The target is glutaredoxin-C6 from Oryza sativa subsp. japonica.

Target sequence: MALAKAKETVASAPVVVYSKSYCPFCVRVKKLFEQLGATFKAIELDGESDGSELQSALAEWTGQRTVPNVFINGKHIGGCDDTLALNNEGKLVPLLTEAGAIASSAKTTITA

Starting nanobody, numbered sequentially along its chain: EVQLLESGGGEVQPGGSLRLSCAASGFTFSINAMSWYRQAPGKQREWVSVINSRGVTTYAESVKGRFTISRDNAKNTLYLQMSSLRAEDTAVYYCAKLKLGDRSVDFYWGQGTLVTVKP

Modelled complex:
């Protein structure tokens, strides 16, 4: 059901962001990943017919009901503040690179 | 147990080159991303570069075009080729491997190797 779907989605991509299209924190996280050259899969819960069920399943699974709800390499990272903290500590880019979210070696840098 | 041992540091003139090595053991090297960090005196440790198991590389802006990260999976060894060195590159350089816990993102660290670029 919703939990099994959420787990499958999280496993399907290097980075998965559960989001709502109107959420400014979700926009902030997406822009950060774009700035870092990372690809990500965004699930806009406000555009999903089962969005409410998915959000409830994520809360039961991870302890987090809020969006953005970020997963990297299948691991629950947390929300906007958690993601920004990893970046400020210099941990986010290595994590994204290990997950395979950073494009090929042709250009991938923090400034690119 | 994870062990990381850096070597290759030393003194060099501005514009010079050095190659750092990191011997790794205690884990399957070939499937893990590996990173270089550095810490200048009185400053926080900062990320320099990372290479993943598929060879994708990423660099901090301050070293882009001057440093090259590489790996030799047969030798369980990570490398950092440093060129066009500047005084601001003076630091202790650390080899690092991601350490992912249920509630944490951290690193296993080596002991570090000192690179000094004489002004």
């Amino acid at each position: 059901m919703a939990l099994a779907k959420a787990k499958e989605t999280v496993a399907s991509a290097p980075v998965v962001v559960y989001s709502k299209s109107y959420c400014p924190f979700c926009v902030r996280v997406k822009k950060l990943f774009e700035q870092l050259g990372a690809t990500f899969k965004a699930i806009e819960l406000d555009g999903e017919s089962d969005g409410s069920e998915l959000q409830s399943a994520l809360a039961e699974w991870t302890g987090q009901r809020t969006v953005p709800n970020v997963f990297i390499n299948g691991k629950h990272i947390g929300g906007c503040d958690d993601t920004l903290a990893l970046n400020n500590e210099g941990k986010l880019v290595p994590l994204l690179t290990e997950a395979g979210a950073i494009a090929s070696s042709a250009k991938t840098t923090i400034t690119a | 147990e994870v062990q990381l041992l850096e070597s290759g540091g030393g003194e060099v003139q501005p514009g010079g080159s050095l190659r750092l090595s990191c011997a790794a053991s205690g884990f399957t090297f070939s499937i893990n991303a590996m990173s270089w960090y550095r810490q200048a005196p009185g400053k926080q440790r900062e990320w320099v570069s990372v290479i993943n198991s598929r060879g994708v590389t990423t660099y901090a802006e301050s070293v882009k075009g001057r440093f090259t990260i590489s790996r030799d999976n047969a030798k369980n060894t990570l490398y950092l080729q440093m060129s066009s060195l500047r005084a601001e590159d003076t630091a202790v350089y650390y080899c690092a491997k991601l350490k992912l816990g249920d509630r944490s993102v951290d690193f296993y660290w080596g002991q570090g190797t000192l690179v000094t670029v004489k002004p």

All structures and binding outcomes described here come from prediction, and none has been measured.

## Candidate 1: A33H

Ala33, in CDR1 of the binder, rests against Glu98 in a target helix. With A33H in place, predicted binding is much weaker than for the starting design, which remains the template. The variant cannot be placed on the target with confidence. A likely reason is that an imidazole ring needs more room than the methyl group it replaces.

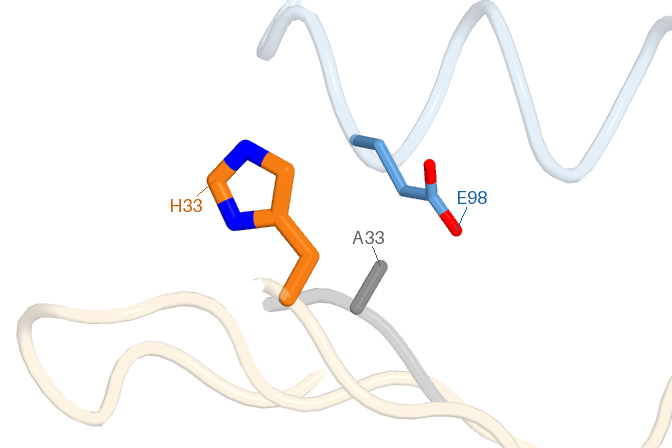
A33H beside target Glu98, with the old side chain in gray, the new one in orange and the target residue in blue. The close-ups each come from a single predicted structure, whose polar contacts are dashed; the text goes by what most predictions agree on, which may be fewer bonds.

## Candidate 2: V105I

Val105, in CDR3, touches target Leu86 and Lys91, and its backbone forms a hydrogen bond with Lys91. The V105I mutation is predicted to make the nanobody bind less well, and no reliable binding mode emerges. Isoleucine keeps the branched, nonpolar character of valine and adds only one carbon, which suggests that this site is sensitive to size.

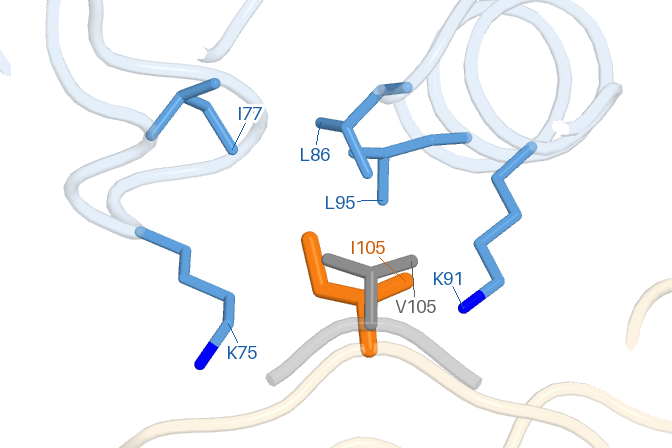
V105I with target Lys75, Ile77, Leu86, Lys91 and Leu95.

## Candidate 3: F107Y

Phe107, also in CDR3, lies against target Pro94. For the F107Y variant, binding is expected to be weaker than the template's. The arrangement of the complex becomes uncertain. Tyrosine differs only by a hydroxyl group, which may crowd the interface or lose its surrounding water without finding a hydrogen-bond partner.

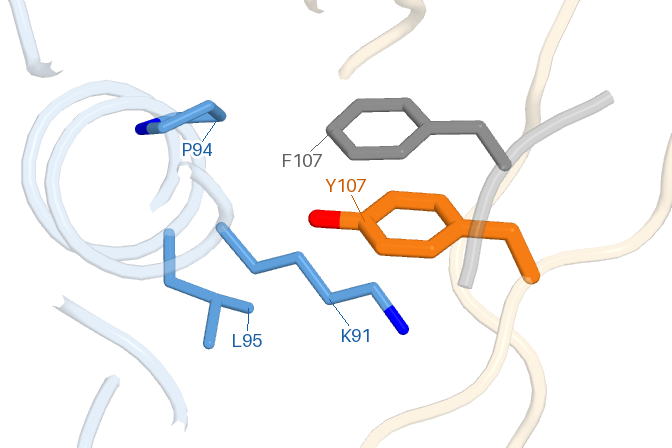
F107Y with target Lys91, Pro94 and Leu95.

## Candidate 4: V56W

In CDR2, Val56 contacts Ser104 of the target. After V56W, the modelled interface is plausibly less stable. No dependable pose is available to show where the tryptophan would sit, but its large indole ring may be hard to accommodate beside this stretch of the target.

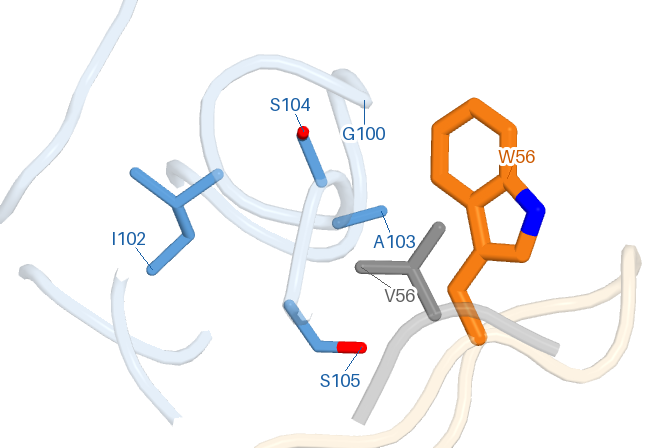
V56W with target Gly100, Ile102, Ala103, Ser104 and Ser105.

## Candidate 5: V50Q

Val50 of CDR2 sits against Pro94 and Thr97 on the target's helical surface. With V50Q in place, computed binding is weaker than for the template, and the nanobody has no well-defined position on the target. Glutamine is longer and more polar than valine, so it probably suits the hydrocarbon ring of the proline less well.

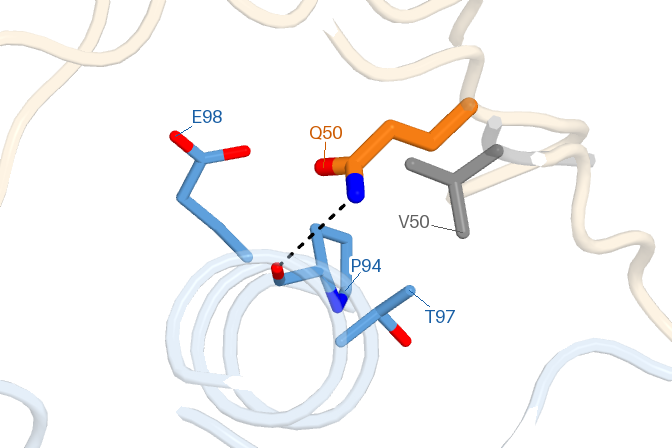
V50Q with target Pro94, Thr97 and Glu98.

## Candidate 6: V105N

This mutation puts a short amide in place of binder Val105, which contacts target Leu86 and Lys91. V105N is predicted to make the nanobody bind much worse. No convincing complex is obtained. Asparagine is close to valine in size, so the penalty may come from its different shape and from placing a polar group against the target leucine.

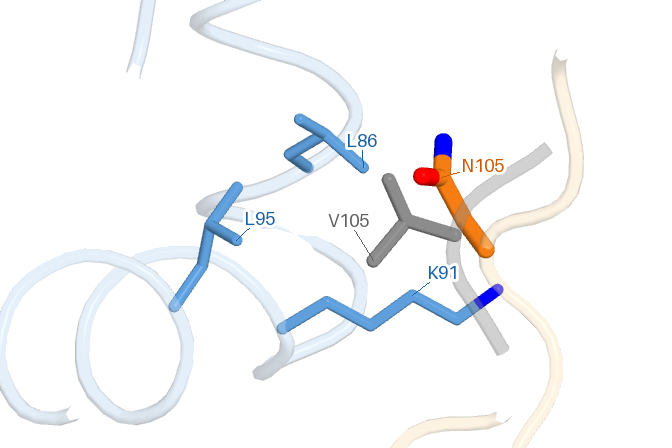
V105N laid onto the template's pose, with target Leu86, Lys91 and Leu95.

## Candidate 7: T58V

Thr58, in CDR2, touches target Val93 and Thr108 and forms a hydrogen bond with Thr97. For the T58V variant, binding is expected to be much stronger than the template's, and it becomes the new template.

Val58 gives up the hydrogen bond and lies against target Val93 and Ile102, while framework Trp47 gains a contact with target Gly90. Valine has nearly the shape of threonine, with a methyl group replacing the hydroxyl. Between two aliphatic target residues, that nonpolar surface appears to be worth more than the lost bond.

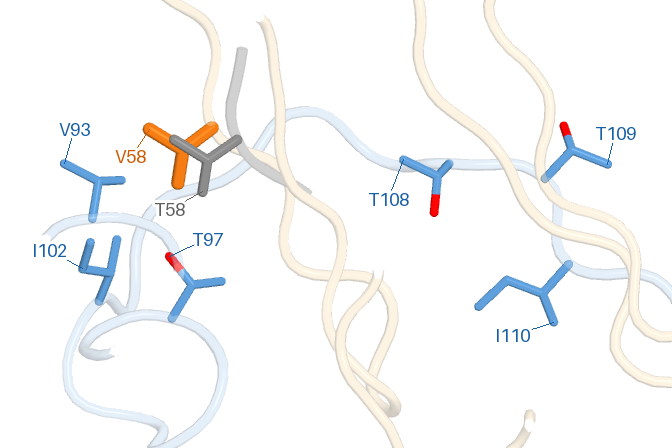
T58V with target residues including Val93, Thr97, Ile102 and Thr108.

## Candidate 8: D102E

In the new template, Asp102 of CDR3 forms a hydrogen bond through its backbone to Lys75, on a target strand. The modelled interface after D102E is plausibly more stable, and the mutation is carried forward with T58V. Glu102 makes the same backbone bond, so the contacts do not explain the gain. The longer side chain may place its negative charge more favorably relative to the lysine.

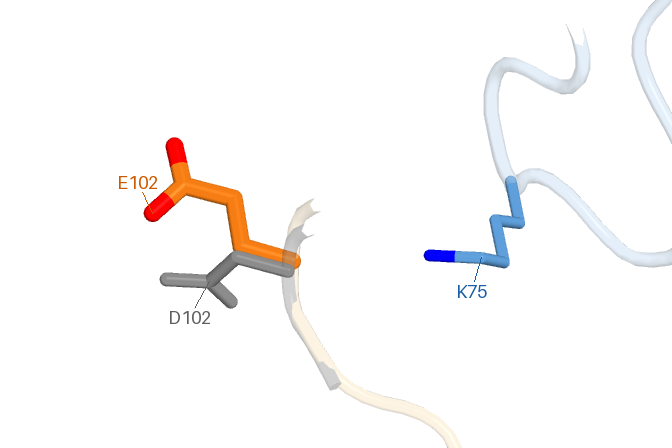
D102E with target Lys75.

## Candidate 9: V56H

Binder Val56 now touches both Ile102 and Ser104 of the target. With V56H in place, predicted binding is much weaker than for the template. His56 retains only the serine contact. Binder Thr57 also loses its hydrogen bonds to target Ser105, and binder Leu100 parts from target Leu95. Together with V56W, this suggests that a compact aliphatic group fits here better than an aromatic ring.

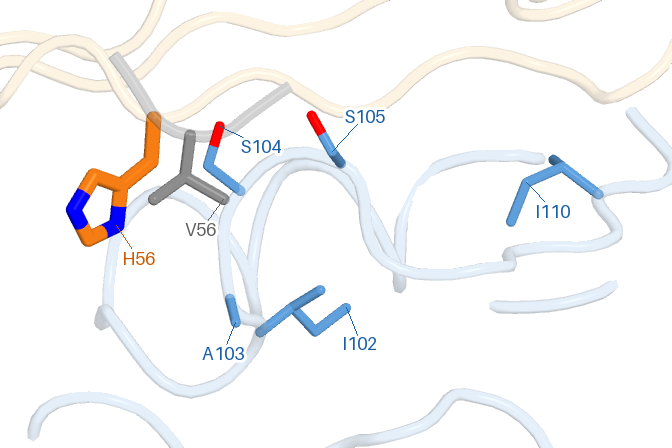
V56H with target Ile102, Ala103, Ser104, Ser105 and Ile110.

## Candidate 10: R103D

Arg103, in CDR3, only grazes target Lys75. Reversing its charge through R103D is predicted to make the nanobody bind worse. Asp103 has equally little contact with the lysine, and the hydrogen bonds between binder Thr57 and target Ser105 disappear. The local contacts offer no clear explanation, but placing an acid near a lysine is evidently no guarantee of a useful interaction.

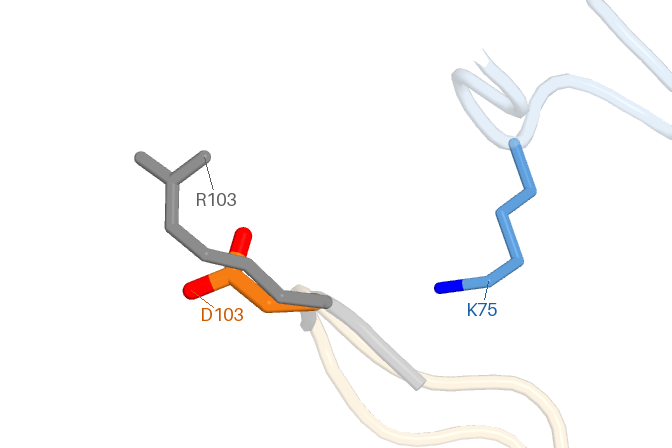
R103D with target Lys75.

## Candidate 11: V105Q

In this template, binder Val105 meets target Lys75, Leu86 and Lys91 and keeps its backbone bond to Lys91. For the V105Q variant, binding is expected to be much weaker than the template's.

Gln105 instead touches target Ile77 and Leu95, without the backbone bond. Binder Tyr37 gains packing against target Gly90, but Val56, Thr57 and Leu100 of the binder all lose interactions. The long polar side chain seems unable to occupy the valine's place, with effects that spread beyond CDR3.

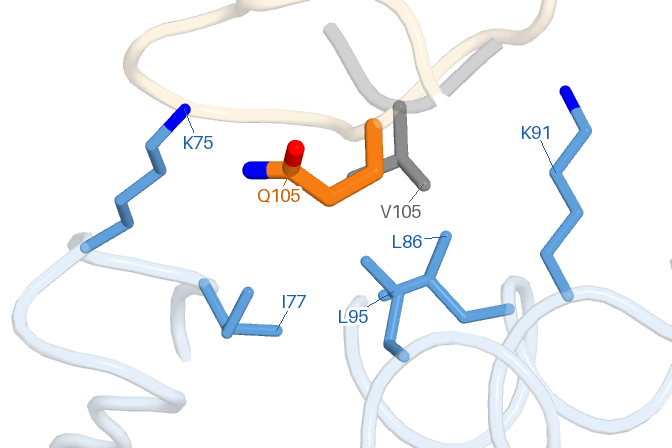
V105Q with target Lys75, Ile77, Leu86, Lys91 and Leu95.

## Candidate 12: A33H

A33H is now made in the T58V/D102E template, where binder Ala33 both touches target Glu98 and forms a backbone hydrogen bond with it. The modelled interface after this mutation is plausibly far less stable. Once again the nanobody cannot be positioned reliably, suggesting that the gains elsewhere do not relieve crowding at this site.

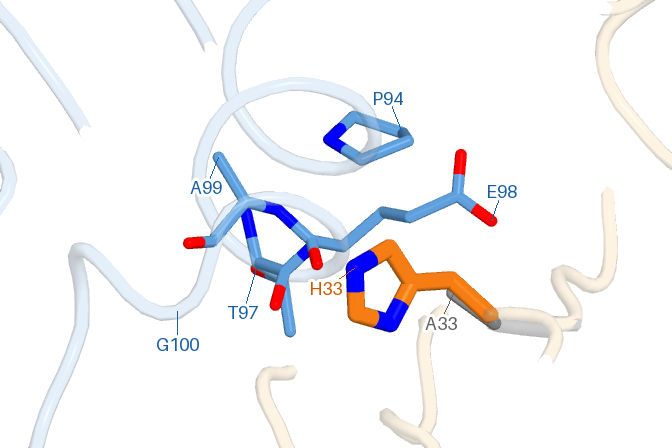
A33H laid onto the template's pose, with target Pro94, Thr97, Glu98, Ala99 and Gly100.

## Candidate 13: V58M

Binder Val58 lies against target Val93 and Ile102. With V58M in place, computed binding is much weaker than for the template. Met58 reaches the same residues, but the nanobody shifts and its Thr57 no longer bonds to target Ser105. Methionine is also nonpolar, so its extra length is the more likely difficulty.

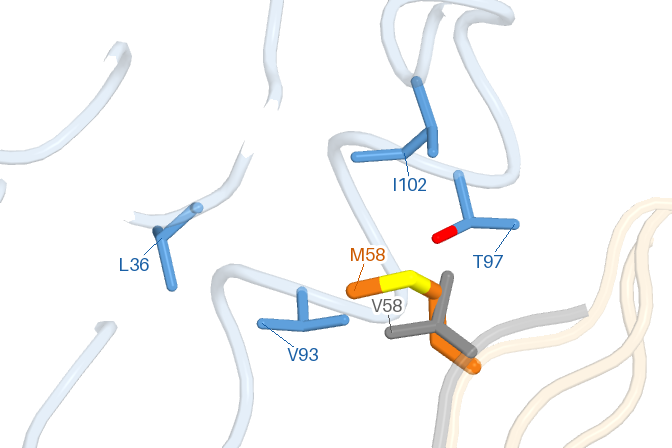
V58M with target Leu36, Val93, Thr97 and Ile102.

## Candidate 14: A33R

This mutation introduces a positive charge at binder Ala33, which meets target Glu98 through packing and a backbone hydrogen bond. A33R is predicted to make the nanobody bind much worse, and it yields no trustworthy pose. Arginine could in principle pair with glutamate, but, as with histidine, there is probably too little space for the side chain.

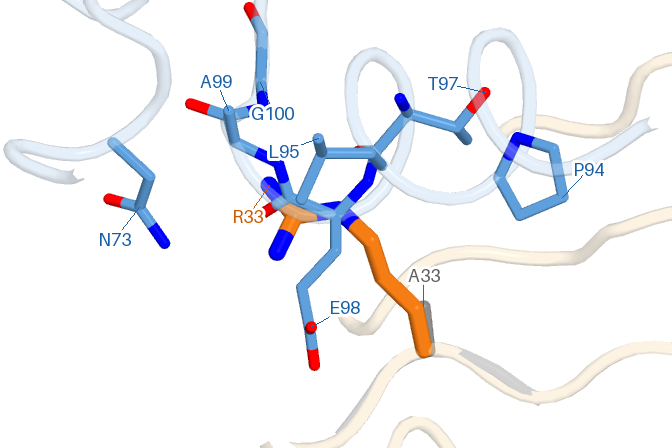
A33R laid onto the template's pose, with target residues including Asn73, Pro94, Thr97 and Glu98.

## Candidate 15: S104W

The binder's own Ser104, in CDR3, forms a backbone hydrogen bond with target Lys75. For the S104W variant, binding is expected to be much weaker than the template's. Trp104 makes no consistent contact with the target, and binder Leu100 loses its hold on target Leu95. The bulky ring may disturb the loop conformation that presents the backbone to the lysine.

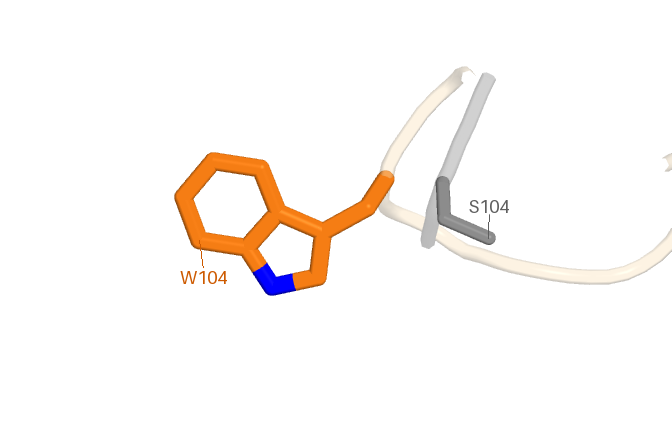
S104W, with no target residue close enough to be drawn.

## Candidate 16: F107L

Binder Phe107 contacts target Lys91 and Pro94 in the current template. After F107L, the modelled interface is plausibly more stable, and the template becomes T58V/D102E/F107L.

Leu107 touches only Lys91, and framework Tyr37 gains packing against target Gly90. Binder Val56 loses its contact with target Ile102, and binder Thr57 its bonds to target Ser105, so these interactions appear dispensable. Given the result for tyrosine, a smaller nonpolar residue may let the framework settle more closely, although the contacts alone do not account for the gain.

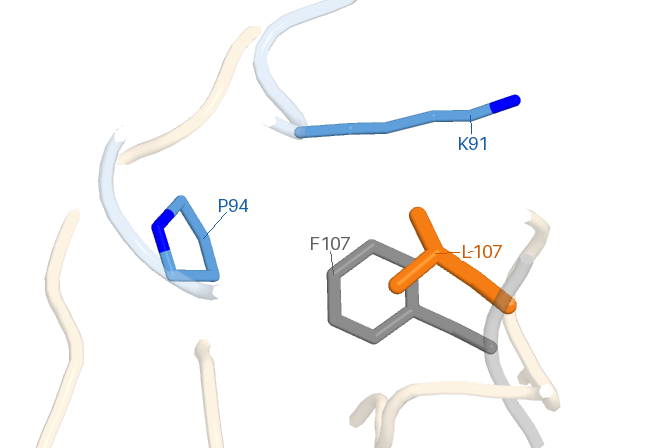
F107L with target Lys91 and Pro94.

## Candidate 17: N52I

Asn52, in CDR2, rests against target Thr97 and forms a hydrogen bond to its backbone. With N52I in place, predicted binding is much weaker than for the template. Ile52 touches target Thr97 and Glu98, but its side chain cannot make the bond, and binder Leu98 loses contact with Glu98. Added hydrophobic surface seems a poor substitute for an amide that satisfies a target backbone group.

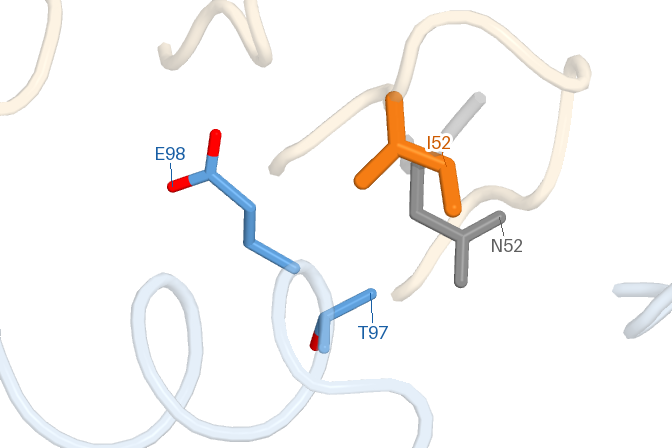
N52I with target Thr97 and Glu98.

## Candidate 18: V105L

Binder Val105 now sits among target Lys75, Leu86 and Leu95, with its backbone still bonded to Lys91. V105L is predicted to make the nanobody bind much worse. Leu105 keeps the leucine contacts but loses those with both lysines, and binder Gly101 and Ser104 lose their backbone bonds to Lys75. A longer side chain probably holds CDR3 away from the target, consistent with the penalties for isoleucine and glutamine.

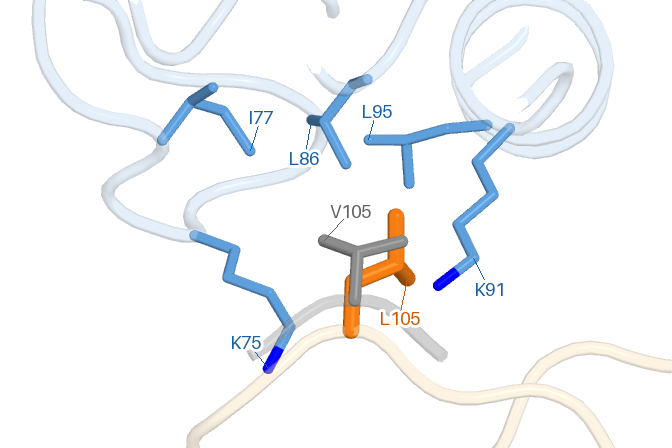
V105L with target Lys75, Ile77, Leu86, Lys91 and Leu95.

## Candidate 19: V58I

Binder Val58 contacts target Val93, Ile102 and Thr108 in this template. The modelled interface after V58I is plausibly far less stable. Ile58 still touches Val93 and Ile102 but no longer meets Thr108. As with methionine, the likely cause is excess volume, here amounting to a single carbon.

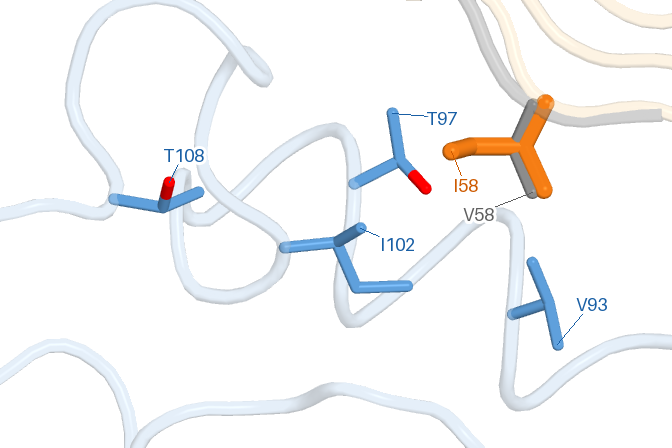
V58I with target Val93, Thr97, Ile102 and Thr108.

## What the predictions favor

The best design of the series is T58V/D102E/F107L, which is predicted to bind much more strongly than the starting nanobody.

Its sequence is: EVQLLESGGGEVQPGGSLRLSCAASGFTFSINAMSWYRQAPGKQREWVSVINSRGVTVYAESVKGRFTISRDNAKNTLYLQMSSLRAEDTAVYYCAKLKLGERSVDLYWGQGTLVTVKP

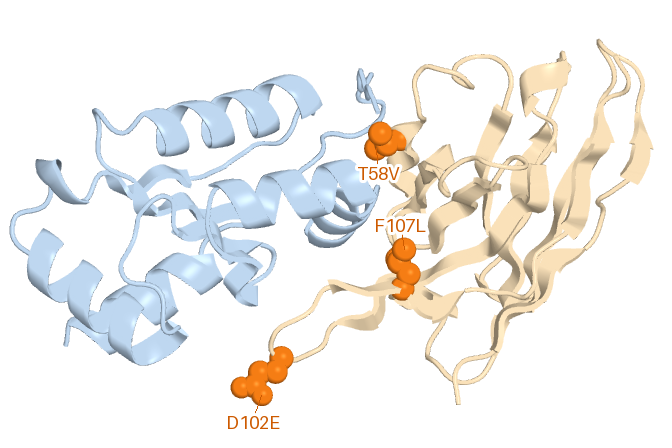
The whole final complex, with the target in pale blue, the binder in pale orange and the side chains of T58V/D102E/F107L as orange spheres.

The confidently modelled interface centers on the largely helical target segment from Gly90 to Glu98. Binder Tyr37 bonds to the backbone of Gly90, while Trp47, Val50 and Leu98 cover the surface formed by target Val93, Pro94 and Leu95. Of these binder residues only Val50 is varied, and valine is preferred to glutamine. CDR3 also engages target Lys75 through the backbones of Gly101, Glu102 and Ser104, and target Lys91 through the Val105 backbone and a salt bridge from Asp106.

At the binder's packing positions, the predictions favor compact nonpolar side chains: alanine at 33, valine at 50, 56, 58 and 105, and leucine over an aromatic ring at 107. Among its polar positions, they favor a hydrogen-bonding asparagine at 52, glutamate over aspartate at 102, and retention of Arg103 and Ser104. They disfavor bulky residues at 33, 56 and 104, amides at 50 and 105, loss of the hydrogen bond at 52, charge reversal at 103, and even one carbon more than valine at 58 or 105.